Side-chain swaps in an antibody Fv modelled against LptE

The target is the LPS-assembly lipoprotein LptE from a Xanthomonadales bacterium.

Target sequence: MFQLTRYALCLCLVLLAGCGFQLRQAAPLPAALSQVQVVQLDPLGLLSRQLERELVQAGARLAESDAATLEVVSERFDRRVLAVDSRARVSEYELELRVAFRLSDAAGKELIAREEFVLTRDYAFDELAAIGASQEEALIREELTRDAARRILQRATGAIQ

Starting Fv, numbered sequentially along each chain: VH: EVQLVESGGALVQPGRSLRLSCAASGFTFSKYNMHWVRQAPGKGLEWVSGISSNGGSKGYADSVKGRFTISRDNAKNSLYLQVNSLRAEDTALYYCVKDKYVADEDIETVNLFEYWGQGTLVTVSS VL: DIVMTQFPLSLPVTPGEPASISCRSSQSLFVYSGKSGLDWYLQKPGQSPQLLIYLASNRASGVPDRFSGSGSGTDFTLKISRVEAEDVGVYYCMQRKSLYTFGQGTRLEIK

Predicted complex (target, then binder):
């Protein structure tokens, strides 16, 4: 009985260490991204702010001169109905985040030509619980924005290496 | 058909607070960024604050940062500006402003100031 | 942080003559390859501002083609090829690279 409990406890500790270790480790940035400027046509764009946070967390310095330029060319959210229930009320939505971006180095040389991608997330909707559904949508929008920033950063790192 | 109706402007003493409101209609409010722009009597335009379509990003001019708070309620189609610690230099007509999206083959989505309300007057005087 | 400077601040013109308004920024306004985050607005007497030009050179919908914008980086110009009586008002440039900042305005008046 004690032997089995000790093995289970040790296994849980090893699993926790492995998962946390993997998820928190920042990837090294290429030297070309050590100084970077994030630019977006919409000065209030959420994705540019998220990209700045991700880049700084990865060790970049935000700078306006002698810096690579990461341009968020487009950031658009759309919501569309996926399903209705037996009373013709909306029961599912899809959130779509459409992003276009490009990357140039400090000398203005193109590193990534304009690329576009789409991220989507479906979620259940209950019209009778609209307040809770609004909070869930806000969390999904934040998650999509974070995922888009990570995808752009991964793409940028891969293009330089 | 786009309508932006501001309210909440008043004559107040320095150090007081006001809450400005903008009731929006004629468009899908939750799709667009919204802004406050002010104009002191006989003076030029000054951008005060902006808020993204979902409320997740907010910006403030340096002259109001820390004193003003922008917010929106997409369920009520309403934009708000909480103006605290008012000063004489905050005296102005405050406009509610709606973004516009412009897109074509060569230009991505561009957010532009398209529609302006008539404004609500804030007067800060002792 | 970006300072926008317009000149002249007052511009009296004869109807039918051209007009030119300059706008200078304290920093480069490049925001997208070949684009500058500089827009032009007109505030007619007793009216709310209206958009004329966006991204330095693009004419807004419904704006007469006598209005044109040019420039890039830090120096920008709004031109009116033939001024009409309805063009009276205050013209503002506005940067949109780092939040938003208006110029001081240029008052266009008929002589």
């Amino acid at each position: 009985m004690f032997q089995l409990t000790r093995y289970a406890l040790c296994l849980c500790l090893v699993l926790l260490a492995g998962c946390g270790f993997q998820l928190r480790q920042a990837a090294p940035l290429p030297a070309a991204l050590s100084q970077v400027q994030v630019v977006q046509l919409d000065p209030l764009g959420l994705l540019s702010r998220q990209l700045e946070r991700e880049l700084v967390q990865a060790g970049a310095r935000l700078a306006e001169s002698d810096a690579a330029t990461l341009e968020v060319v487009s950031e658009r959210f759309d919501r569309r109905v996926l399903a209705v229930d037996s009373r013709a009320r909306v029961s599912e939505y899809e959130l779509e985040l459409r992003v276009a971006f490009r990357l140039s180095d400090a000398a203005g040389k193109e590193l990534i030509a304009r690329e576009e991608f789409v991220l989507t997330r479906d979620y259940a909707f209950d019209e009778l619980a609209a307040i809770g559904a609004s909070q869930e949508e806000a969390l999904i929008r934040e998650e999509l924005t974070r995922d888009a920033a990570r995808r752009i950063l991964q793409r940028a790192t891969g293009a330089i290496q | 058909e786009v309508q932006l109706v501001e309210s909440g402007g008043a004559l107040v003493q320095p150090g007081r607070s006001l809450r400005l409101s903008c009731a929006a209609s004629g468009f899908t409010f939750s799709k667009y960024n919204m802004h406050w722009v002010r104009q002191a009597p006989g003076k030029g335009l000054e951008w005060v604050s902006g808020i993204s379509s979902n409320g997740g990003s907010k910006g403030y001019a340096d002259s109001v940062k820390g004193r003003f708070t922008i917010s929106r309620d997409n369920a009520k189609n309403s934009l708000y500006l909480q103006v605290n610690s008012l000063r004489a230099e905050d005296t102005a007509l405050y406009y509610c402003v709606k973004d516009k999206y412009v897109a074509d083959e060569d230009i991505e989505t561009v957010n532009l100031f398209e529609y302006w309300g008539q404004g609500t007057l804030v007067t800060v005087s002792s | 942080d970006i300072v926008m400077t317009q000149f002249p601040l007052s511009l009296p013109v004869t109807p039918g003559e051209p007009a030119s308004i300059s706008c200078r920024s304290s920093q480069s306004l490049f925001v997208y390859s070949g684009k500058s985050g500089l827009d032009w607005y007109l505030q007619k007497p007793g009216q709310s501002p209206q958009l004329l030009i966006y991204l330095a050179s693009n004419r807004a919908s419904g704006v007469p083609d006598r209005f044109s914008g040019s420039g890039s980086g830090t120096d920008f110009t709004l031109k009116i090829s033939r001024v009409e009586a309805e063009d009276v008002g205050v013209y503002y440039c506005m940067q949109r690279k780092s939040l938003y900042t208006f110029g001081q305005g240029t008052r266009l008046e008929i002589k």

Every structure and outcome here is a computed prediction about the interface, not a laboratory measurement.

1. Heavy-chain Ile51Ser replaces a residue that grazes target Leu44. The swap is predicted to be tolerated, and the starting Fv remains the working design. Serine keeps the same marginal contact, so the bulk of isoleucine seems to contribute little.

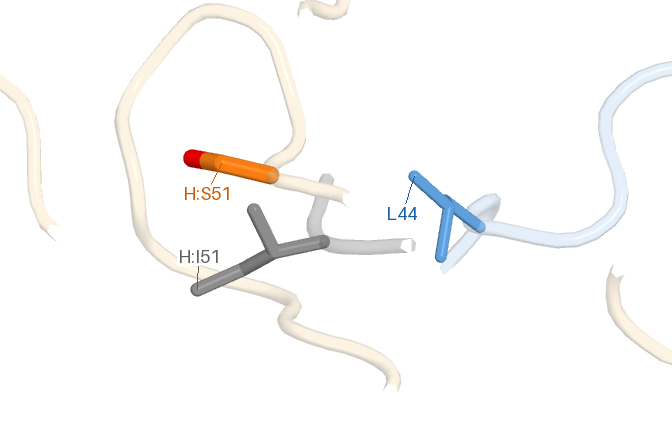
Heavy-chain Ile51Ser beside target Leu44, with the old side chain gray, the new one orange and the target blue. In every panel, a dashed line is a polar contact in that particular model; some don't hold up in repeat predictions, and the text doesn't count them.

2. Heavy-chain Thr109Asp is combined with light-chain Leu99Ile and Tyr100Phe. The threonine rests on target Arg76 and the tyrosine on Pro43, while the leucine skims Pro43 and Leu44. The modelled interface deteriorates, and the mutant is dropped. No reliable pose emerges to show which swap is responsible.

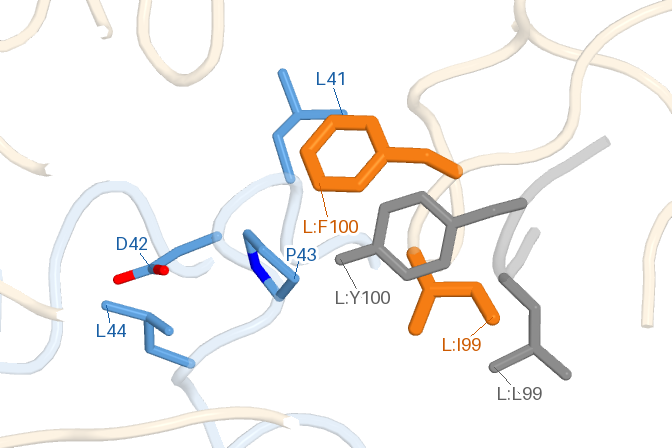
Light-chain Tyr100Phe and Leu99Ile with target residues Leu41 to Leu44.

3. Heavy-chain Gly50Asn and light-chain Lys97Ser alter residues that brush target Leu44 and Gln37, respectively. The pair is predicted to destabilize the complex and is discarded. The Fv's placement becomes uncertain; crowding where glycine had no side chain is one possible cause.

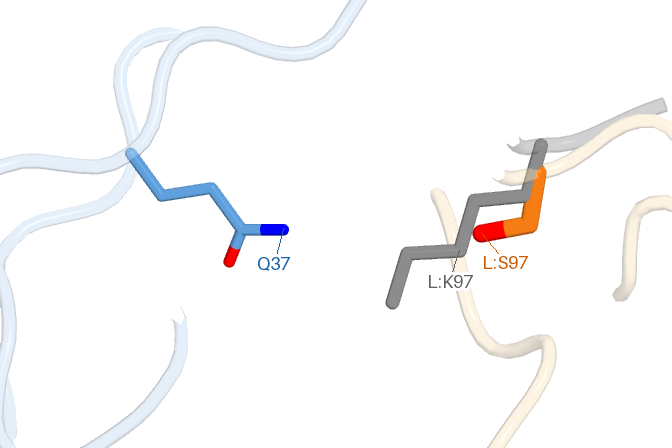
Light-chain Lys97Ser near target Gln37, overlaid on the earlier design's pose.

4. Heavy-chain Gly50Phe, beside target Leu44, accompanies light-chain Tyr32Asp. The tyrosine lies against target Leu41, Glu71 and Arg102, hydrogen-bonding to the arginine. This mutant is predicted to be severely damaging and is rejected. With no dependable pose, both a phenylalanine clash and repulsion between aspartate and target Glu71 remain conjectures.

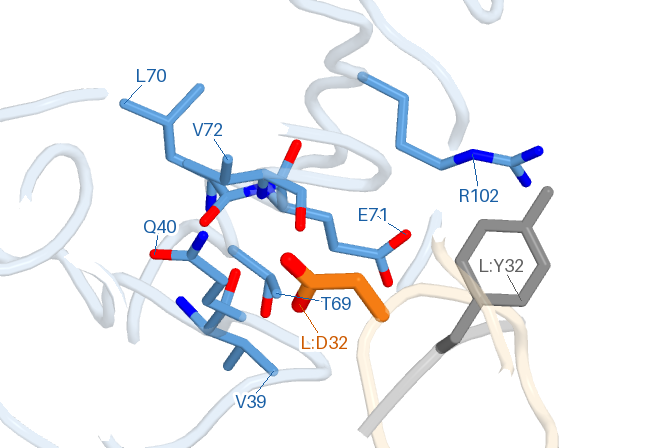
Light-chain Tyr32Asp near target Val39, Glu71 and Arg102, overlaid on the earlier design's pose.

5. Heavy-chain Asn54Val changes a residue at the fringe of target Leu46 and Arg141, and heavy-chain Asn111Lys replaces a hydrogen-bond partner of target Asp42. The modelled interface holds level, and neither swap is kept. Valine grazes target Phe77, and lysine finds no stable partner. The salt bridge to target Arg114 passes from heavy-chain Glu108 to Glu105, and light-chain Leu99 gains a backbone hydrogen bond with target Pro43, perhaps offsetting the losses.

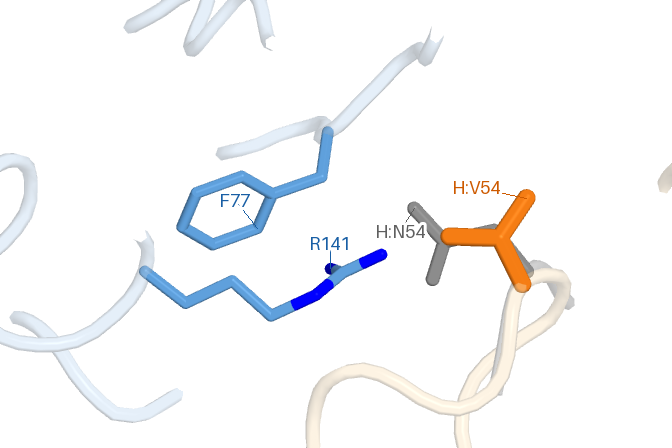
Heavy-chain Asn54Val near target Phe77 and Arg141, with the old binder overlaid on the new pose.

6. Heavy-chain Gly50Tyr and light-chain Leu99Ile replace residues in faint contact with target Leu44, the leucine also reaching Pro43. The modelled interface deteriorates sharply, so the working design stands. No pose is trustworthy, but the result again suggests limited room at heavy-chain position 50.

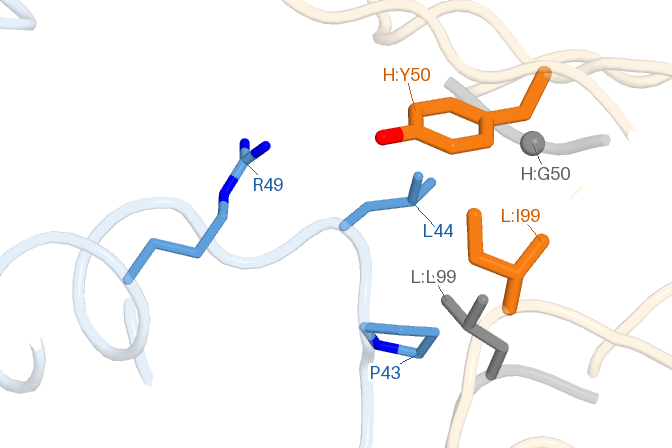
Heavy-chain Gly50Tyr and light-chain Leu99Ile with target Pro43, Leu44 and Arg49.

7. Heavy-chain Asn54Asp is paired with light-chain Tyr32Ser. The asparagine only just reaches target Leu46 and Arg141, whereas the tyrosine covers Leu41, Glu71 and Arg102. The mutant is predicted to stabilize the complex and becomes the working design. Aspartate settles against target Phe77 and forms a salt bridge with Arg141, while serine retains contact with Glu71. The new charge pair plausibly helps, although neither swap is isolated and heavy-chain Glu108 loses its bridge to target Arg114.

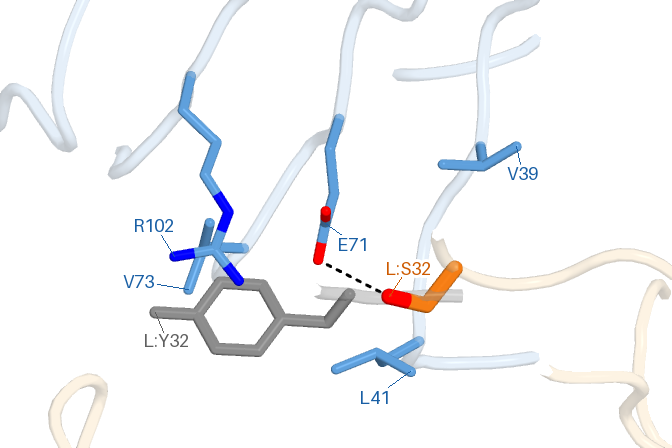
Light-chain Tyr32Ser among target Leu41, Glu71 and Arg102.

8. Light-chain Ser33Ile enlarges a residue that scarcely meets target Glu71. This lone swap is predicted to be advantageous and is carried forward. Isoleucine sits against target Thr69, probably burying more of that strand's surface and outweighing a lost contact between heavy-chain Asn33 and target Leu44.

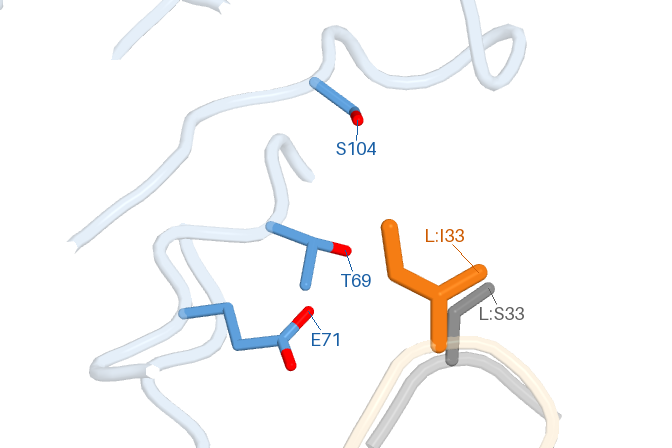
Light-chain Ser33Ile with target Thr69, Glu71 and Ser104.

9. Heavy-chain Ile107Gln replaces a side chain resting on target Leu41, and light-chain Ser28Met one that brushes target Glu64. The pair is predicted to be tolerated but is not adopted. Glutamine makes no lasting contact, while methionine lies against target Glu64, so loss and gain may cancel.

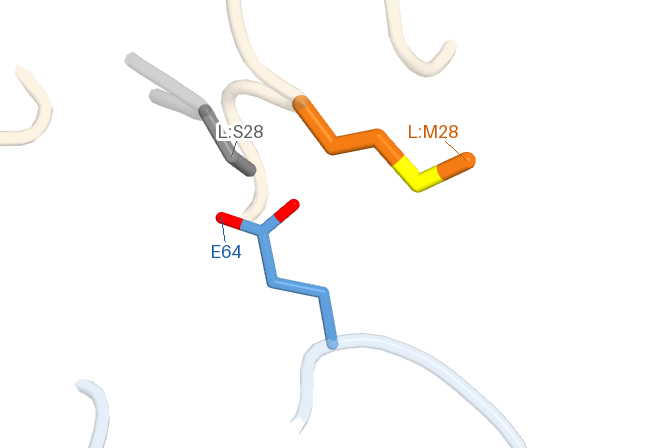
Light-chain Ser28Met beside target Glu64.

10. Light-chain Val31Asn and Tyr100Phe change the valine on target Leu41 and the tyrosine on Pro43 and Leu44. They are predicted to destabilize the complex greatly and are dropped. No credible pose remains. A polar amide may suit the target leucine poorly, and the tyrosine hydroxyl, also missing in mutant 2, may matter.

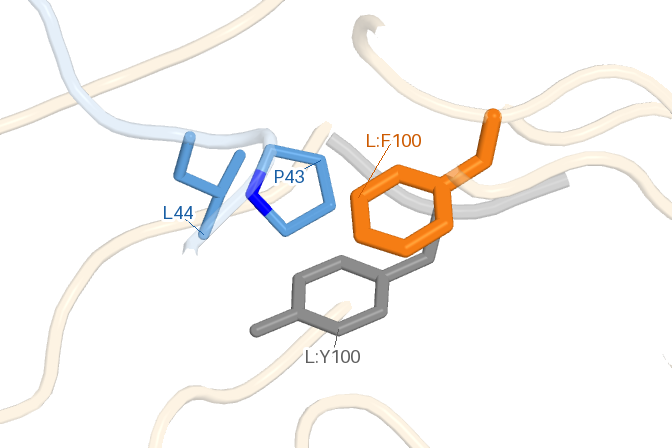
Light-chain Tyr100Phe with target Pro43 and Leu44.

11. This mutant carries light-chain Phe30Ile, Ser32Gln and Lys97Arg. The phenylalanine skims target Gln37 and Val39, the serine hydrogen-bonds to Glu71, and the lysine grazes Pro43. The combination is predicted to be damaging and is set aside. Yet isoleucine meets target Gln37, glutamine keeps the Glu71 bond while reaching Leu41, and arginine bonds to the Val38 backbone and pairs with Glu52. These contacts do not explain the decline.

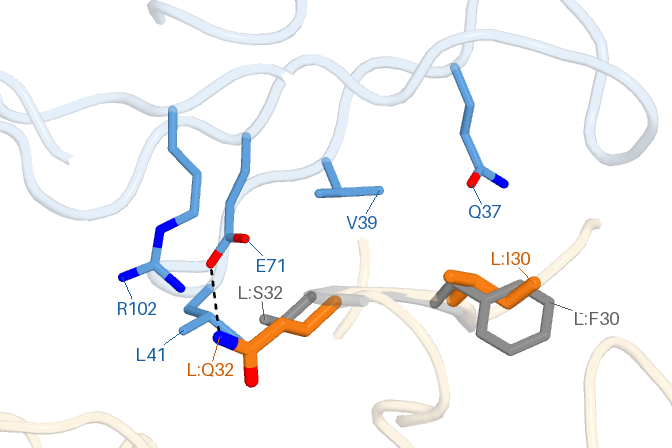
Light-chain Ser32Gln and Phe30Ile with target Gln37, Val39, Leu41 and Glu71.

12. Heavy-chain Ser53Asn alters a residue at the edge of target Arg76, and heavy-chain Phe113Met one without a consistent target contact. The modelled interface improves, and both swaps enter the working design. Asparagine lightly touches target Arg76, Phe77 and Asp78, while methionine stays unengaged. Heavy-chain Asn33 and Ser57 gain contacts with target Leu44, and the heavy-chain Asp106 backbone bonds to target Arg102, suggesting an indirect benefit through loop positioning.

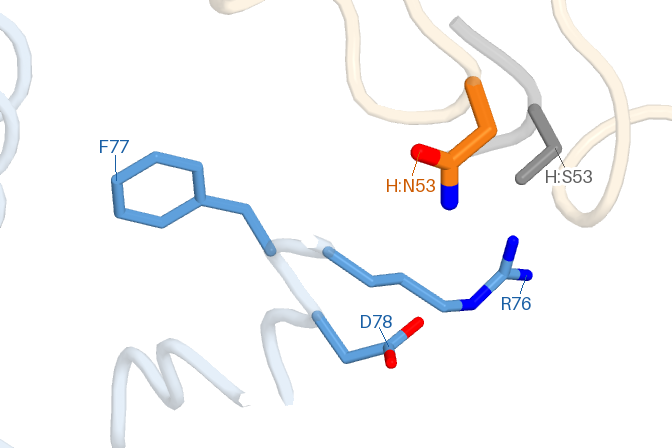
Heavy-chain Ser53Asn with target Arg76, Phe77 and Asp78.

13. Heavy-chain Ile107Lys and Asn111Pro join light-chain Phe30Pro. In the working design, the isoleucine contacts target Leu41, the asparagine grazes Asp42, and the phenylalanine spans Gln37, Val39 and Thr69. The set is predicted to be advantageous and is retained. Lysine has no steady partner, but the heavy-chain proline fits against target Leu41 and Asp42, and the light-chain proline against Gln37 and Val39. Heavy-chain Asn33 and Tyr101 gain hydrogen bonds to target Asp42 and Arg76, respectively. The prolines may stiffen their loops in suitable shapes, though individual contributions are unresolved.

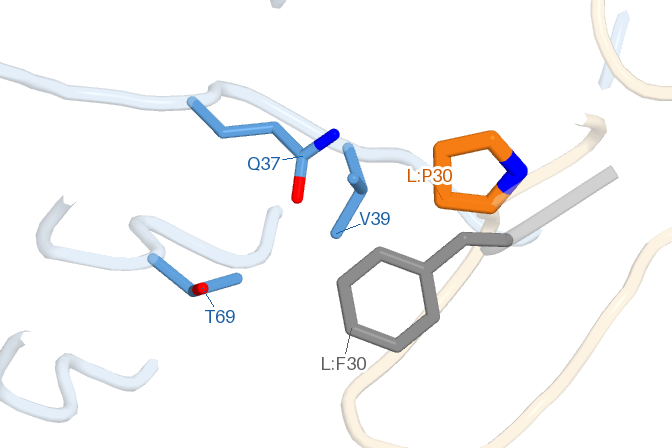
Light-chain Phe30Pro with target Gln37, Val39 and Thr69.

14. Heavy-chain Ile51Glu and Thr109Ser affect marginal contacts, the first with target Leu44 and the second with Leu41 and Val73. The modelled interface fares about the same, and the working design stays. Glutamate still grazes target Leu44 and serine disengages, consistent with both side chains being peripheral.

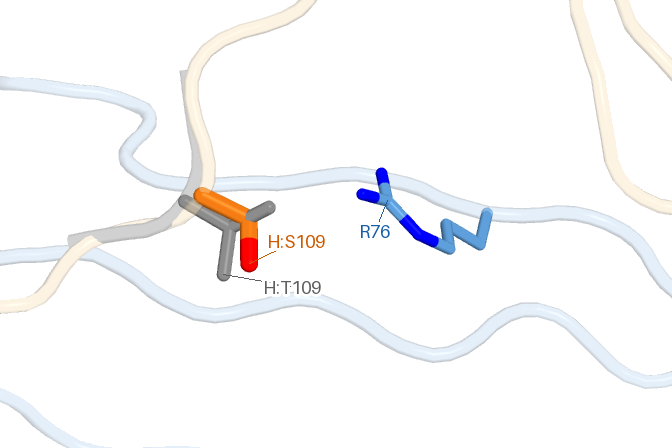
Heavy-chain Thr109Ser with target Arg76.

15. Heavy-chain Ser57Asp and Glu108Asp come with light-chain Ile33Met. The serine bonds to the target Leu44 backbone and touches Leu46, the glutamate pairs with Arg102 and Arg114, and the isoleucine covers Thr69 and Glu71. Together the swaps are predicted to be tolerated, and none is kept. Heavy-chain Asp108 preserves both salt bridges, and methionine extends to target Ser104. Heavy-chain Asp57 loses the hydrogen bond and approaches the like charge of target Glu75, possibly cancelling any gain.

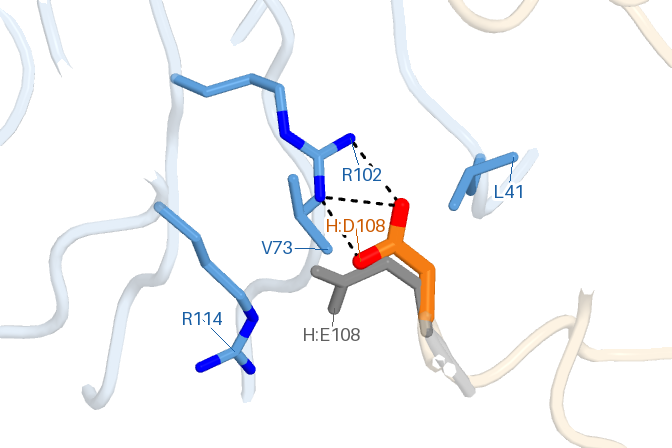
Heavy-chain Glu108Asp with target Leu41, Val73, Arg102 and Arg114.

16. Heavy-chain Ser52Phe and Ser57Asp accompany light-chain Tyr100Asp. The first serine brushes target Leu44, the second bonds to its backbone, and the tyrosine lies over Pro43 and Leu44. The modelled interface deteriorates markedly, and the mutant is rejected. Phenylalanine makes broad contact, including target Asp42 and Phe77, but light-chain Asp100 hardly reaches target Pro43, and light-chain Arg96 loses its bond to target Leu41. Since Ser57Asp is tolerated within mutant 15, losing the tyrosine ring or forcing in phenylalanine is the likelier cause.

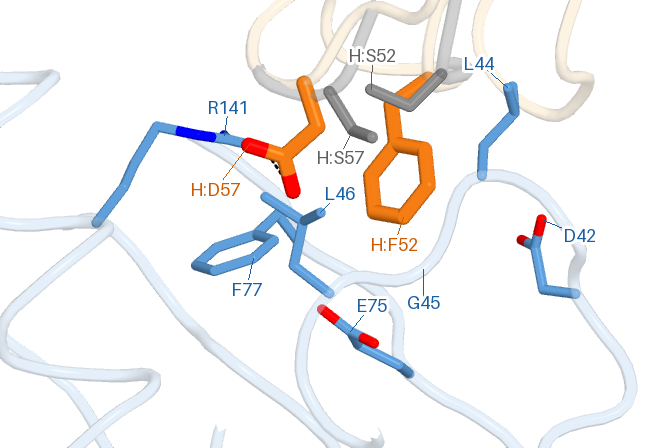
Heavy-chain Ser52Phe and Ser57Asp with target Asp42, Leu44, Leu46, Glu75 and Phe77.

17. Heavy-chain Gly50Tyr, next to target Leu44, is combined with light-chain Arg96Leu. The arginine hydrogen-bonds to the target Leu41 backbone and leans on Pro43. The pair is predicted to be highly damaging and is discarded. Tyrosine does press against target Leu44, but leucine cannot supply the arginine's bond, and heavy-chain hydrogen bonds to target Asp42 and Arg76 disappear. The added bulk or the lost anchor may shift the whole interface.

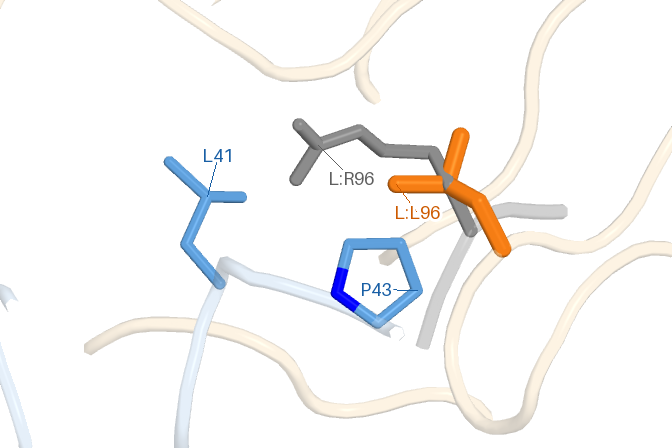
Light-chain Arg96Leu with target Leu41 and Pro43.

The best design is mutant 13, whose confidently modelled interface is predicted to be far better than the starting one. It carries heavy-chain Ser53Asn, Asn54Asp, Ile107Lys, Asn111Pro and Phe113Met, with light-chain Phe30Pro, Tyr32Ser and Ser33Ile.

Final sequence: VH: EVQLVESGGALVQPGRSLRLSCAASGFTFSKYNMHWVRQAPGKGLEWVSGISNDGGSKGYADSVKGRFTISRDNAKNSLYLQVNSLRAEDTALYYCVKDKYVADEDKETVPLMEYWGQGTLVTVSS VL: DIVMTQFPLSLPVTPGEPASISCRSSQSLPVSIGKSGLDWYLQKPGQSPQLLIYLASNRASGVPDRFSGSGSGTDFTLKISRVEAEDVGVYYCMQRKSLYTFGQGTRLEIK

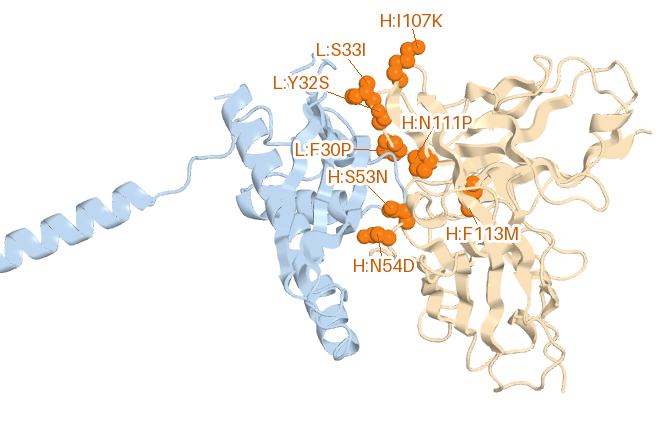
The final complex, with the target pale blue, the binder pale orange and side chains that differ from the start as orange spheres.

The predictions favor a binder that encloses the target loop from Leu41 to Leu44. Light-chain Val31 and Tyr100 and heavy-chain Pro111 provide nonpolar surface, while light-chain Arg96 and heavy-chain Asn33 and Ser57 supply hydrogen bonds. Around that loop, they favor acidic side chains facing arginines: aspartate at heavy-chain 54 for target Arg141, and either acid at heavy-chain 108 for target Arg102 and Arg114. Along the target strands, the preferred light chain has proline at 30, a small polar residue at 32 and a hydrophobic one at 33, the only gain traced to a single swap.

The predictions disfavor mutants that enlarge heavy-chain Gly50 or replace light-chain Val31, Arg96 or Tyr100, although each such swap is seen only alongside others. Extra contacts alone do not ensure a better modelled interface, particularly when the hold on the target loop is disturbed.